Q: The target is a Streptococcus 2-keto-3-deoxygluconate permease, or possibly one domain of it: MAVSHISFLTKDTDKPTDLIAAIGAIDWGAGQFLVKRLLSGNLDQNDVVIVLTTSNGDLMGFVALLKHDIADLSYEGPYLSTLYVVPSYRSQGLSRQLITLVEEAAQVRDYHEIYTITRHQGLYEKYGFTFLEDIKDQFGRDMRLLRKSLVD
The starting design is a 70-residue minibinder: NPYGDQRKMTPEEVKEATDVFIEFMKAPGISPHIKELGALAFAVVLKNGNKYFADIVVDFMKEEIRKAAQ
Where do they meet?

A: The binder's second and third helices lie against a mostly helical patch of the target, including Thr17, Ile20, Ala21, Gln32 and Leu39. Its N-terminal loop reaches target Phe33 and Phe139. All structures and binding effects here are computed, not measured.

Q: In which direction does the first trial, N1Q, push predicted binding?

A: Upward, so it becomes the parent, the design that further mutations build on. Both amides at this loop tip only graze target Phe139, leaving the gain unexplained.

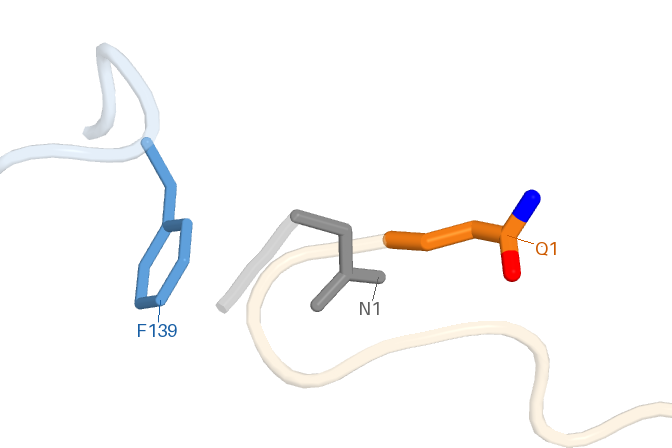
N1Q beside target Phe139, with the old side chain gray, the new one orange and target residues blue. These views use one predicted model apiece and draw its polar contacts as dashes; the text follows the consensus of the predictions, so the two can differ.

Q: Does F60Y give the target a stronger partner than the parent?

A: No, a weaker one is predicted, so the parent stays. Either ring on helix 3 rests against target Leu39; the added hydroxyl may suit that greasy spot poorly. Binder Val44 also loses target Ala21.

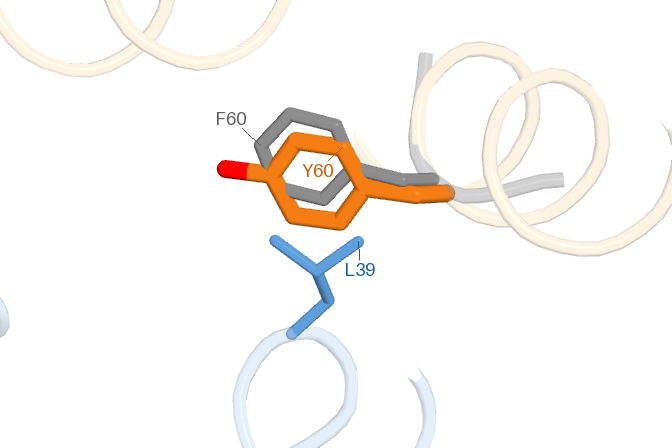
F60Y beside target Leu39.

Q: Does I56R improve binding?

A: No, predicted binding is far worse. Binder Ile56, on helix 3, lies against target Gln32 and Lys36, while the variant has no reliable placement. Arginine may be too long, or repelled by that lysine.

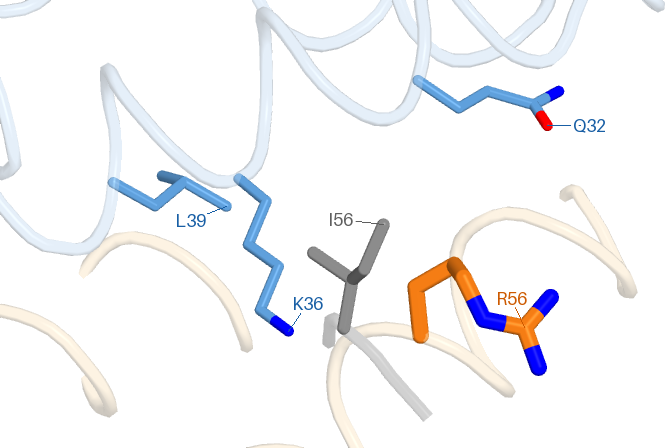
I56R with target Gln32, Lys36 and Leu39.

Q: Which way does Y3H/Q6K/H33L move binding?

A: Sharply downward in the prediction, leaving the pose uncertain. In the parent's loop, Tyr3 covers target Gly29, Ala30, Phe33 and Phe139, while Gln6 makes little contact. Its His33, on helix 2, hydrogen-bonds to the target's Lys15 backbone, which a leucine side chain cannot do. No single mutation can be blamed.

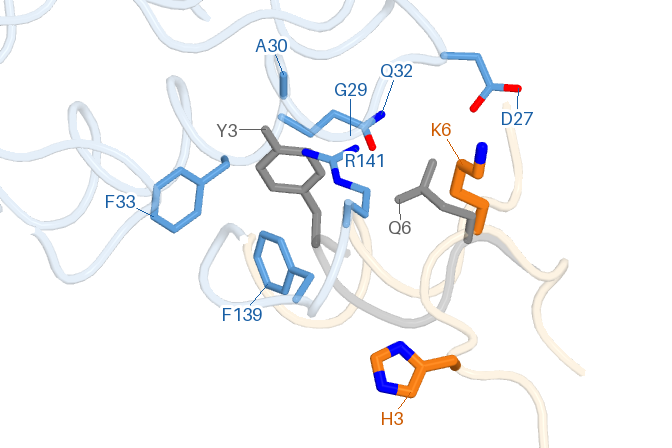
Y3H/Q6K overlaid on the parent's pose, near target Asp27, Phe33 and Phe139.

Q: Is F60G a stronger partner?

A: No, it is modelled as much weaker, with no dependable pose. Glycine removes the ring that meets target Leu39 and may also loosen helix 3.

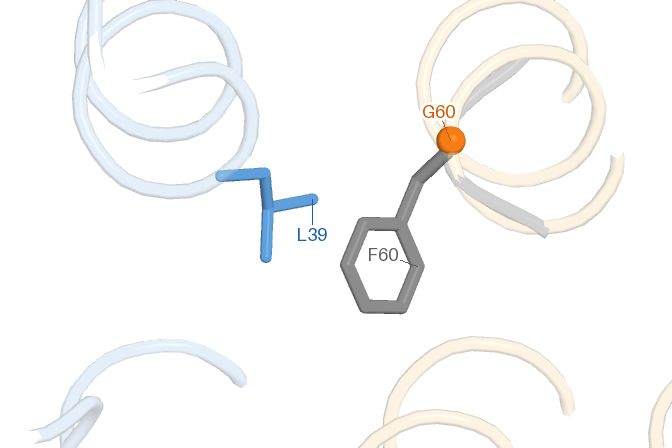
F60G overlaid on the parent's pose, beside target Leu39.

Q: Does E36K help binding?

A: Yes, by prediction, and it is kept. This helix 2 position still touches target Thr17, and binder Leu40 gains contact with target Asp18. A positive charge probably suits that acidic neighbor better than glutamate does.

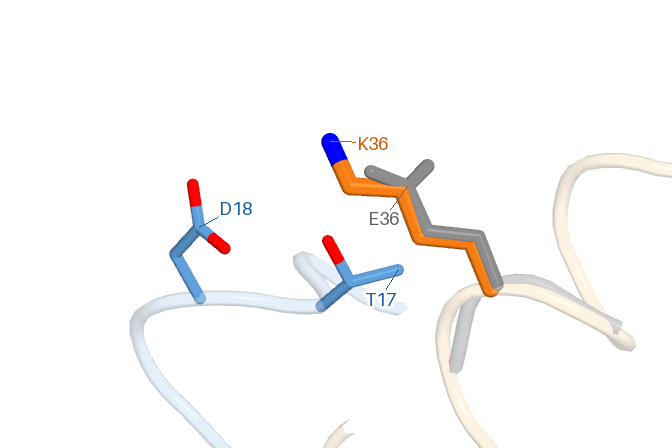
E36K with target Thr17 and Asp18.

Q: Where does I56L take binding?

A: Steeply downward, as computed. Isoleucine's packing against target Gln32 and Lys36 gives way to an uncertain pose. Leucine is similarly greasy, so together with arginine it suggests that isoleucine's particular shape matters.

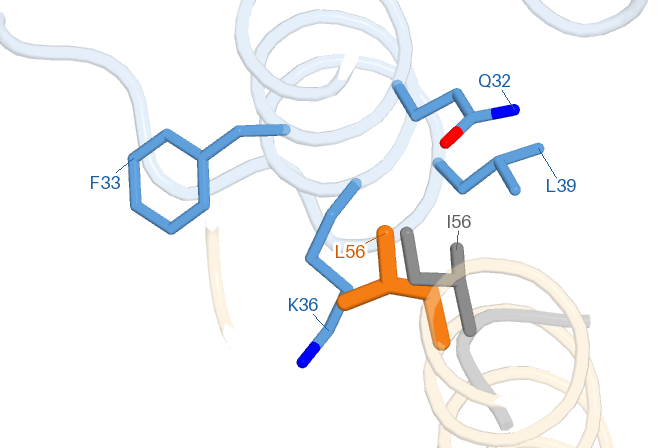
I56L with target Gln32, Phe33, Lys36 and Leu39.

Q: Does the target get a stronger partner from V44L?

A: No, a far weaker one is expected. Binder Val44, on helix 2, sits on target Ala25. Leucine also reaches target Ala21, but binder Leu40 loses target Asp18. The extra bulk may wedge closely fitted helices apart.

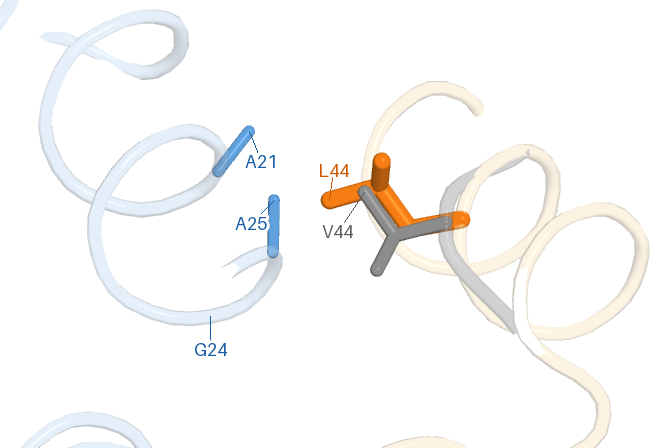
V44L with target Ala21, Gly24 and Ala25.

Q: Is binding improved by Q6L/L37D/L40S?

A: No, it is predicted to be far worse, with no trustworthy pose. On the parent's helix 2, Leu37 nestles among target Lys15, Thr17, Ile20 and Leu39, and its Leu40 meets target Thr17 and Asp18. Polar replacements probably undo this packing, though the loop mutation may contribute.

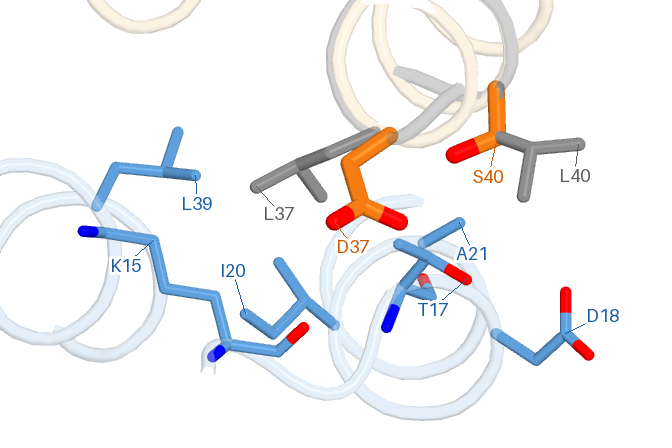
L37D/L40S overlaid on the parent's pose, near target Thr17, Asp18, Ile20 and Leu39.

Q: In which direction does F53Q push binding?

A: Far downward in the prediction. Binder Phe53, on helix 3, presses against target Gly24, Gln32 and Val35, whereas the variant cannot be placed with confidence. A flexible amide is probably a poor substitute for a ring filling the space beside a glycine.

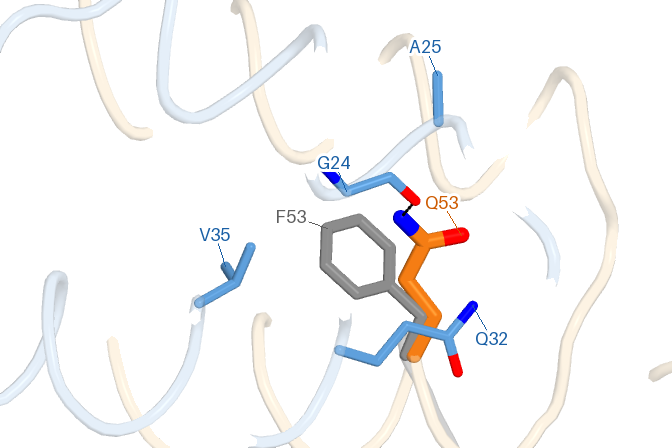
F53Q with target Gly24, Ala25, Gln32 and Val35.

Q: Would Q6K/N48Q make a stronger partner than the parent?

A: Yes, a stronger one is predicted, and both mutations carry forward. The old residues only brush the target. Now binder Lys6 forms a salt bridge from the loop to target Asp27, and binder Gln48, on helix 2, hydrogen-bonds to target Gln32 and the Gly24 and Ala25 backbone. Charge pairing, longer reach or both could be responsible.

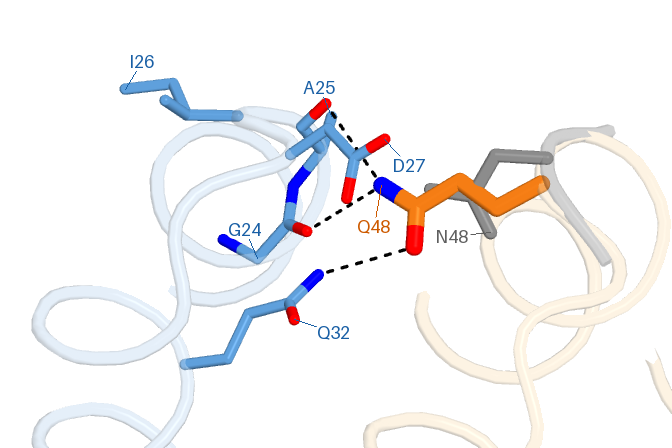
N48Q with target Gly24, Ala25, Asp27 and Gln32.

Q: Does H33W/N50D/F60N improve binding?

A: No, computed binding is much worse, and the pose is unresolved. Tryptophan may disrupt the hydrogen bond to target Lys15, and asparagine removes the ring against target Leu39. Binder Asn50, in a loop, hydrogen-bonds to target Asp27, which would probably repel an aspartate. These effects cannot be separated.

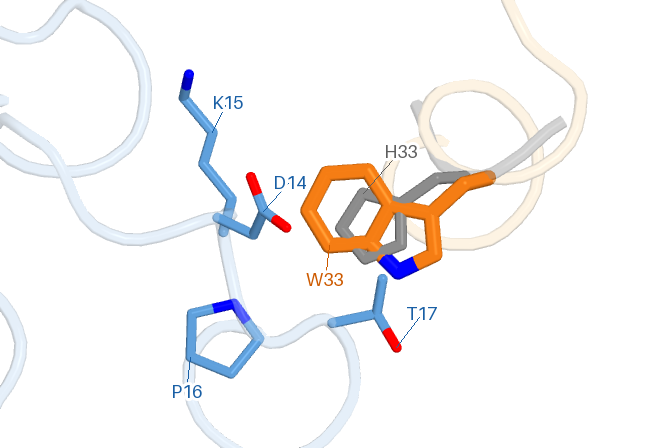
H33W overlaid on the parent's pose, near target Asp14, Lys15, Pro16 and Thr17.

Q: Which way does Q1I/A41L/Y52F send binding?

A: Upward, as modelled, making this the parent. On helix 2, binder Ala41 scarcely reaches target Ala21, while leucine contacts both it and target Leu39, plausibly filling a gap. The helix 3 ring at position 52 shifts from target Gln32 to Gly29, and position 1 holds no lasting contact either way. Binder Lys36 also gains a salt bridge to target Asp18, while binder Pro2 loses its contacts. The credit belongs to the set.

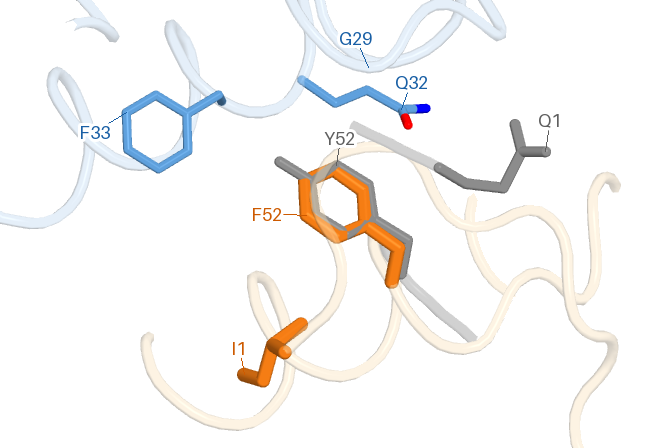
Y52F/Q1I with target Gly29, Gln32 and Phe33.

Q: Does Y3E/K26N/H33K offer a stronger partner?

A: No, a roughly equivalent one is predicted, so the parent stays. Glutamate gives up all of binder Tyr3's packing, and binder Lys33 touches target Thr17 without the hydrogen bond to target Lys15. Position 26, on helix 1, has no steady contact before or after. The lost contacts may be dispensable, or their loss offset.

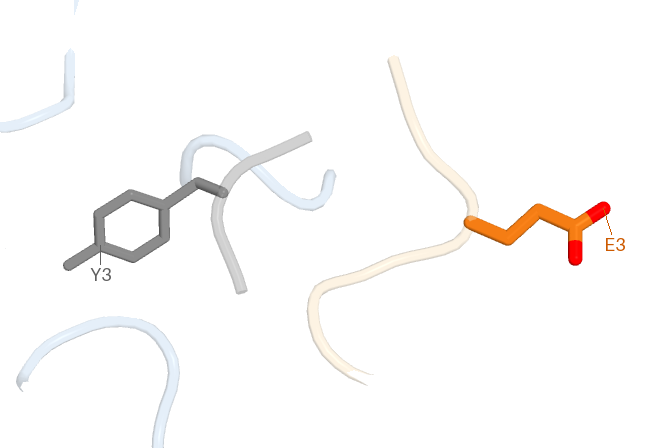
Y3E, with the parent overlaid on the variant's pose and no target residue near enough to draw.

Q: Does F60R make binding better?

A: No, far worse by prediction. Binder Phe60 lies against target Lys15 and Leu39. Arginine keeps only the leucine, adding a hydrogen bond to its backbone, and binder His33 and Leu40 lose target Thr17. A positive charge near that lysine probably replaces a nonpolar ring poorly.

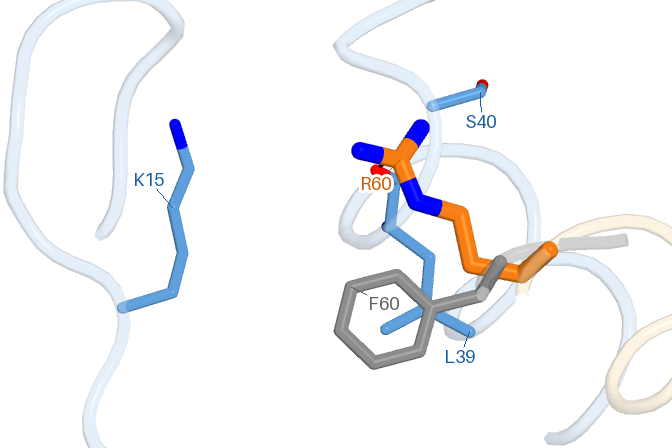
F60R with target Lys15, Leu39 and Ser40.

Q: In which direction does I34K/L41Q/F60Y push binding?

A: Downward, as predicted. On helix 2, position 34 loses a faint contact with target Lys15, and binder Gln41 trades target Ala21 for Ile20. Binder Tyr60 retains only target Leu39, and the salt bridge to target Asp18 disappears. F60Y is unfavorable alone in an earlier parent, so it may explain some of this.

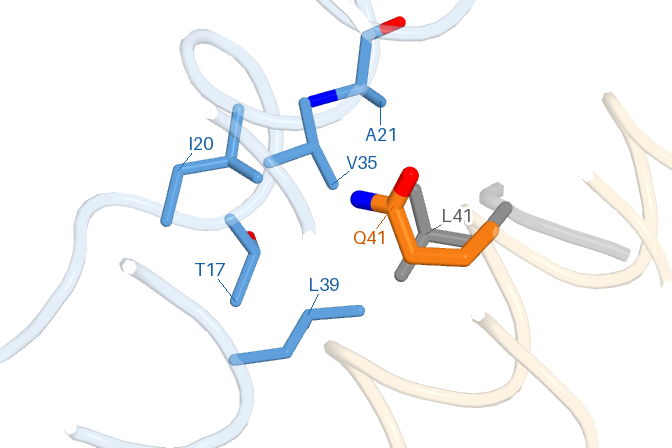
L41Q with target Ile20, Ala21 and Leu39.

Q: Is L37P a stronger partner for the target?

A: No, a much weaker one is expected. Leucine reaches target Lys15, Thr17, Ile20 and Leu39; proline meets only target Pro16 and Thr17, and binder His33 loses its contacts. Proline probably both leaves a gap and distorts helix 2.

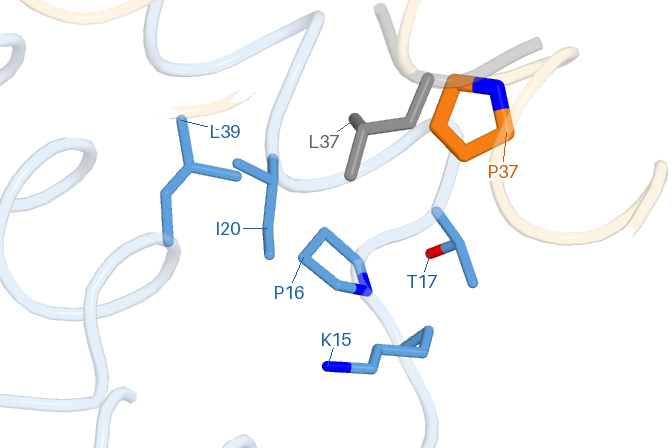
L37P with target Lys15, Pro16, Thr17, Ile20 and Leu39.

Q: Which design comes out best overall?

A: The one carrying N1I/Q6K/E36K/A41L/N48Q/Y52F, predicted to bind far better than the start, with a confidently modelled interface: IPYGDKRKMTPEEVKEATDVFIEFMKAPGISPHIKKLGALLFAVVLKQGNKFFADIVVDFMKEEIRKAAQ

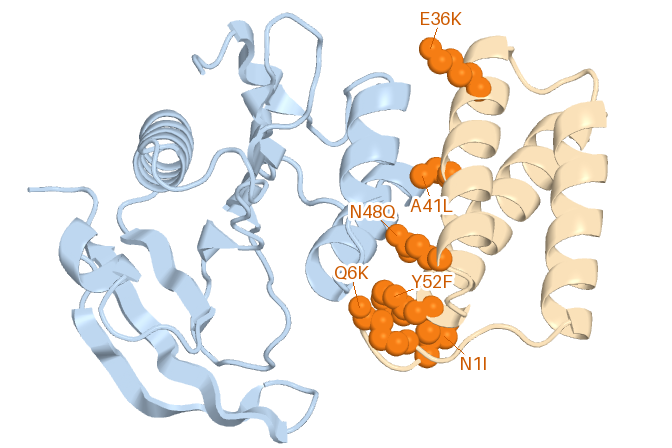
The final complex, with the target pale blue, the binder pale orange and side chains that differ from the start as orange spheres.

Q: What does this target want from a binder?

A: The predictions favor a closely fitted nonpolar core on the binder: Leu37 against target Ile20 and Leu39, a small valine at 44, isoleucine at 56, and phenylalanines at 53 and 60. Leucines at 40 and 41 appear to extend it, though they are only tested alongside other mutations.

Around that core they favor binder Lys36 near target Asp18 and, as a pair, binder Lys6 and Gln48 for polar contacts around target Asp27 and Gln32. Binder Tyr3 and His33 seem replaceable in at least one combination.

They disfavor proline at 37, extra bulk at 44, glutamine at 53, arginine or even leucine at 56, and removing or adding polarity to the ring at 60.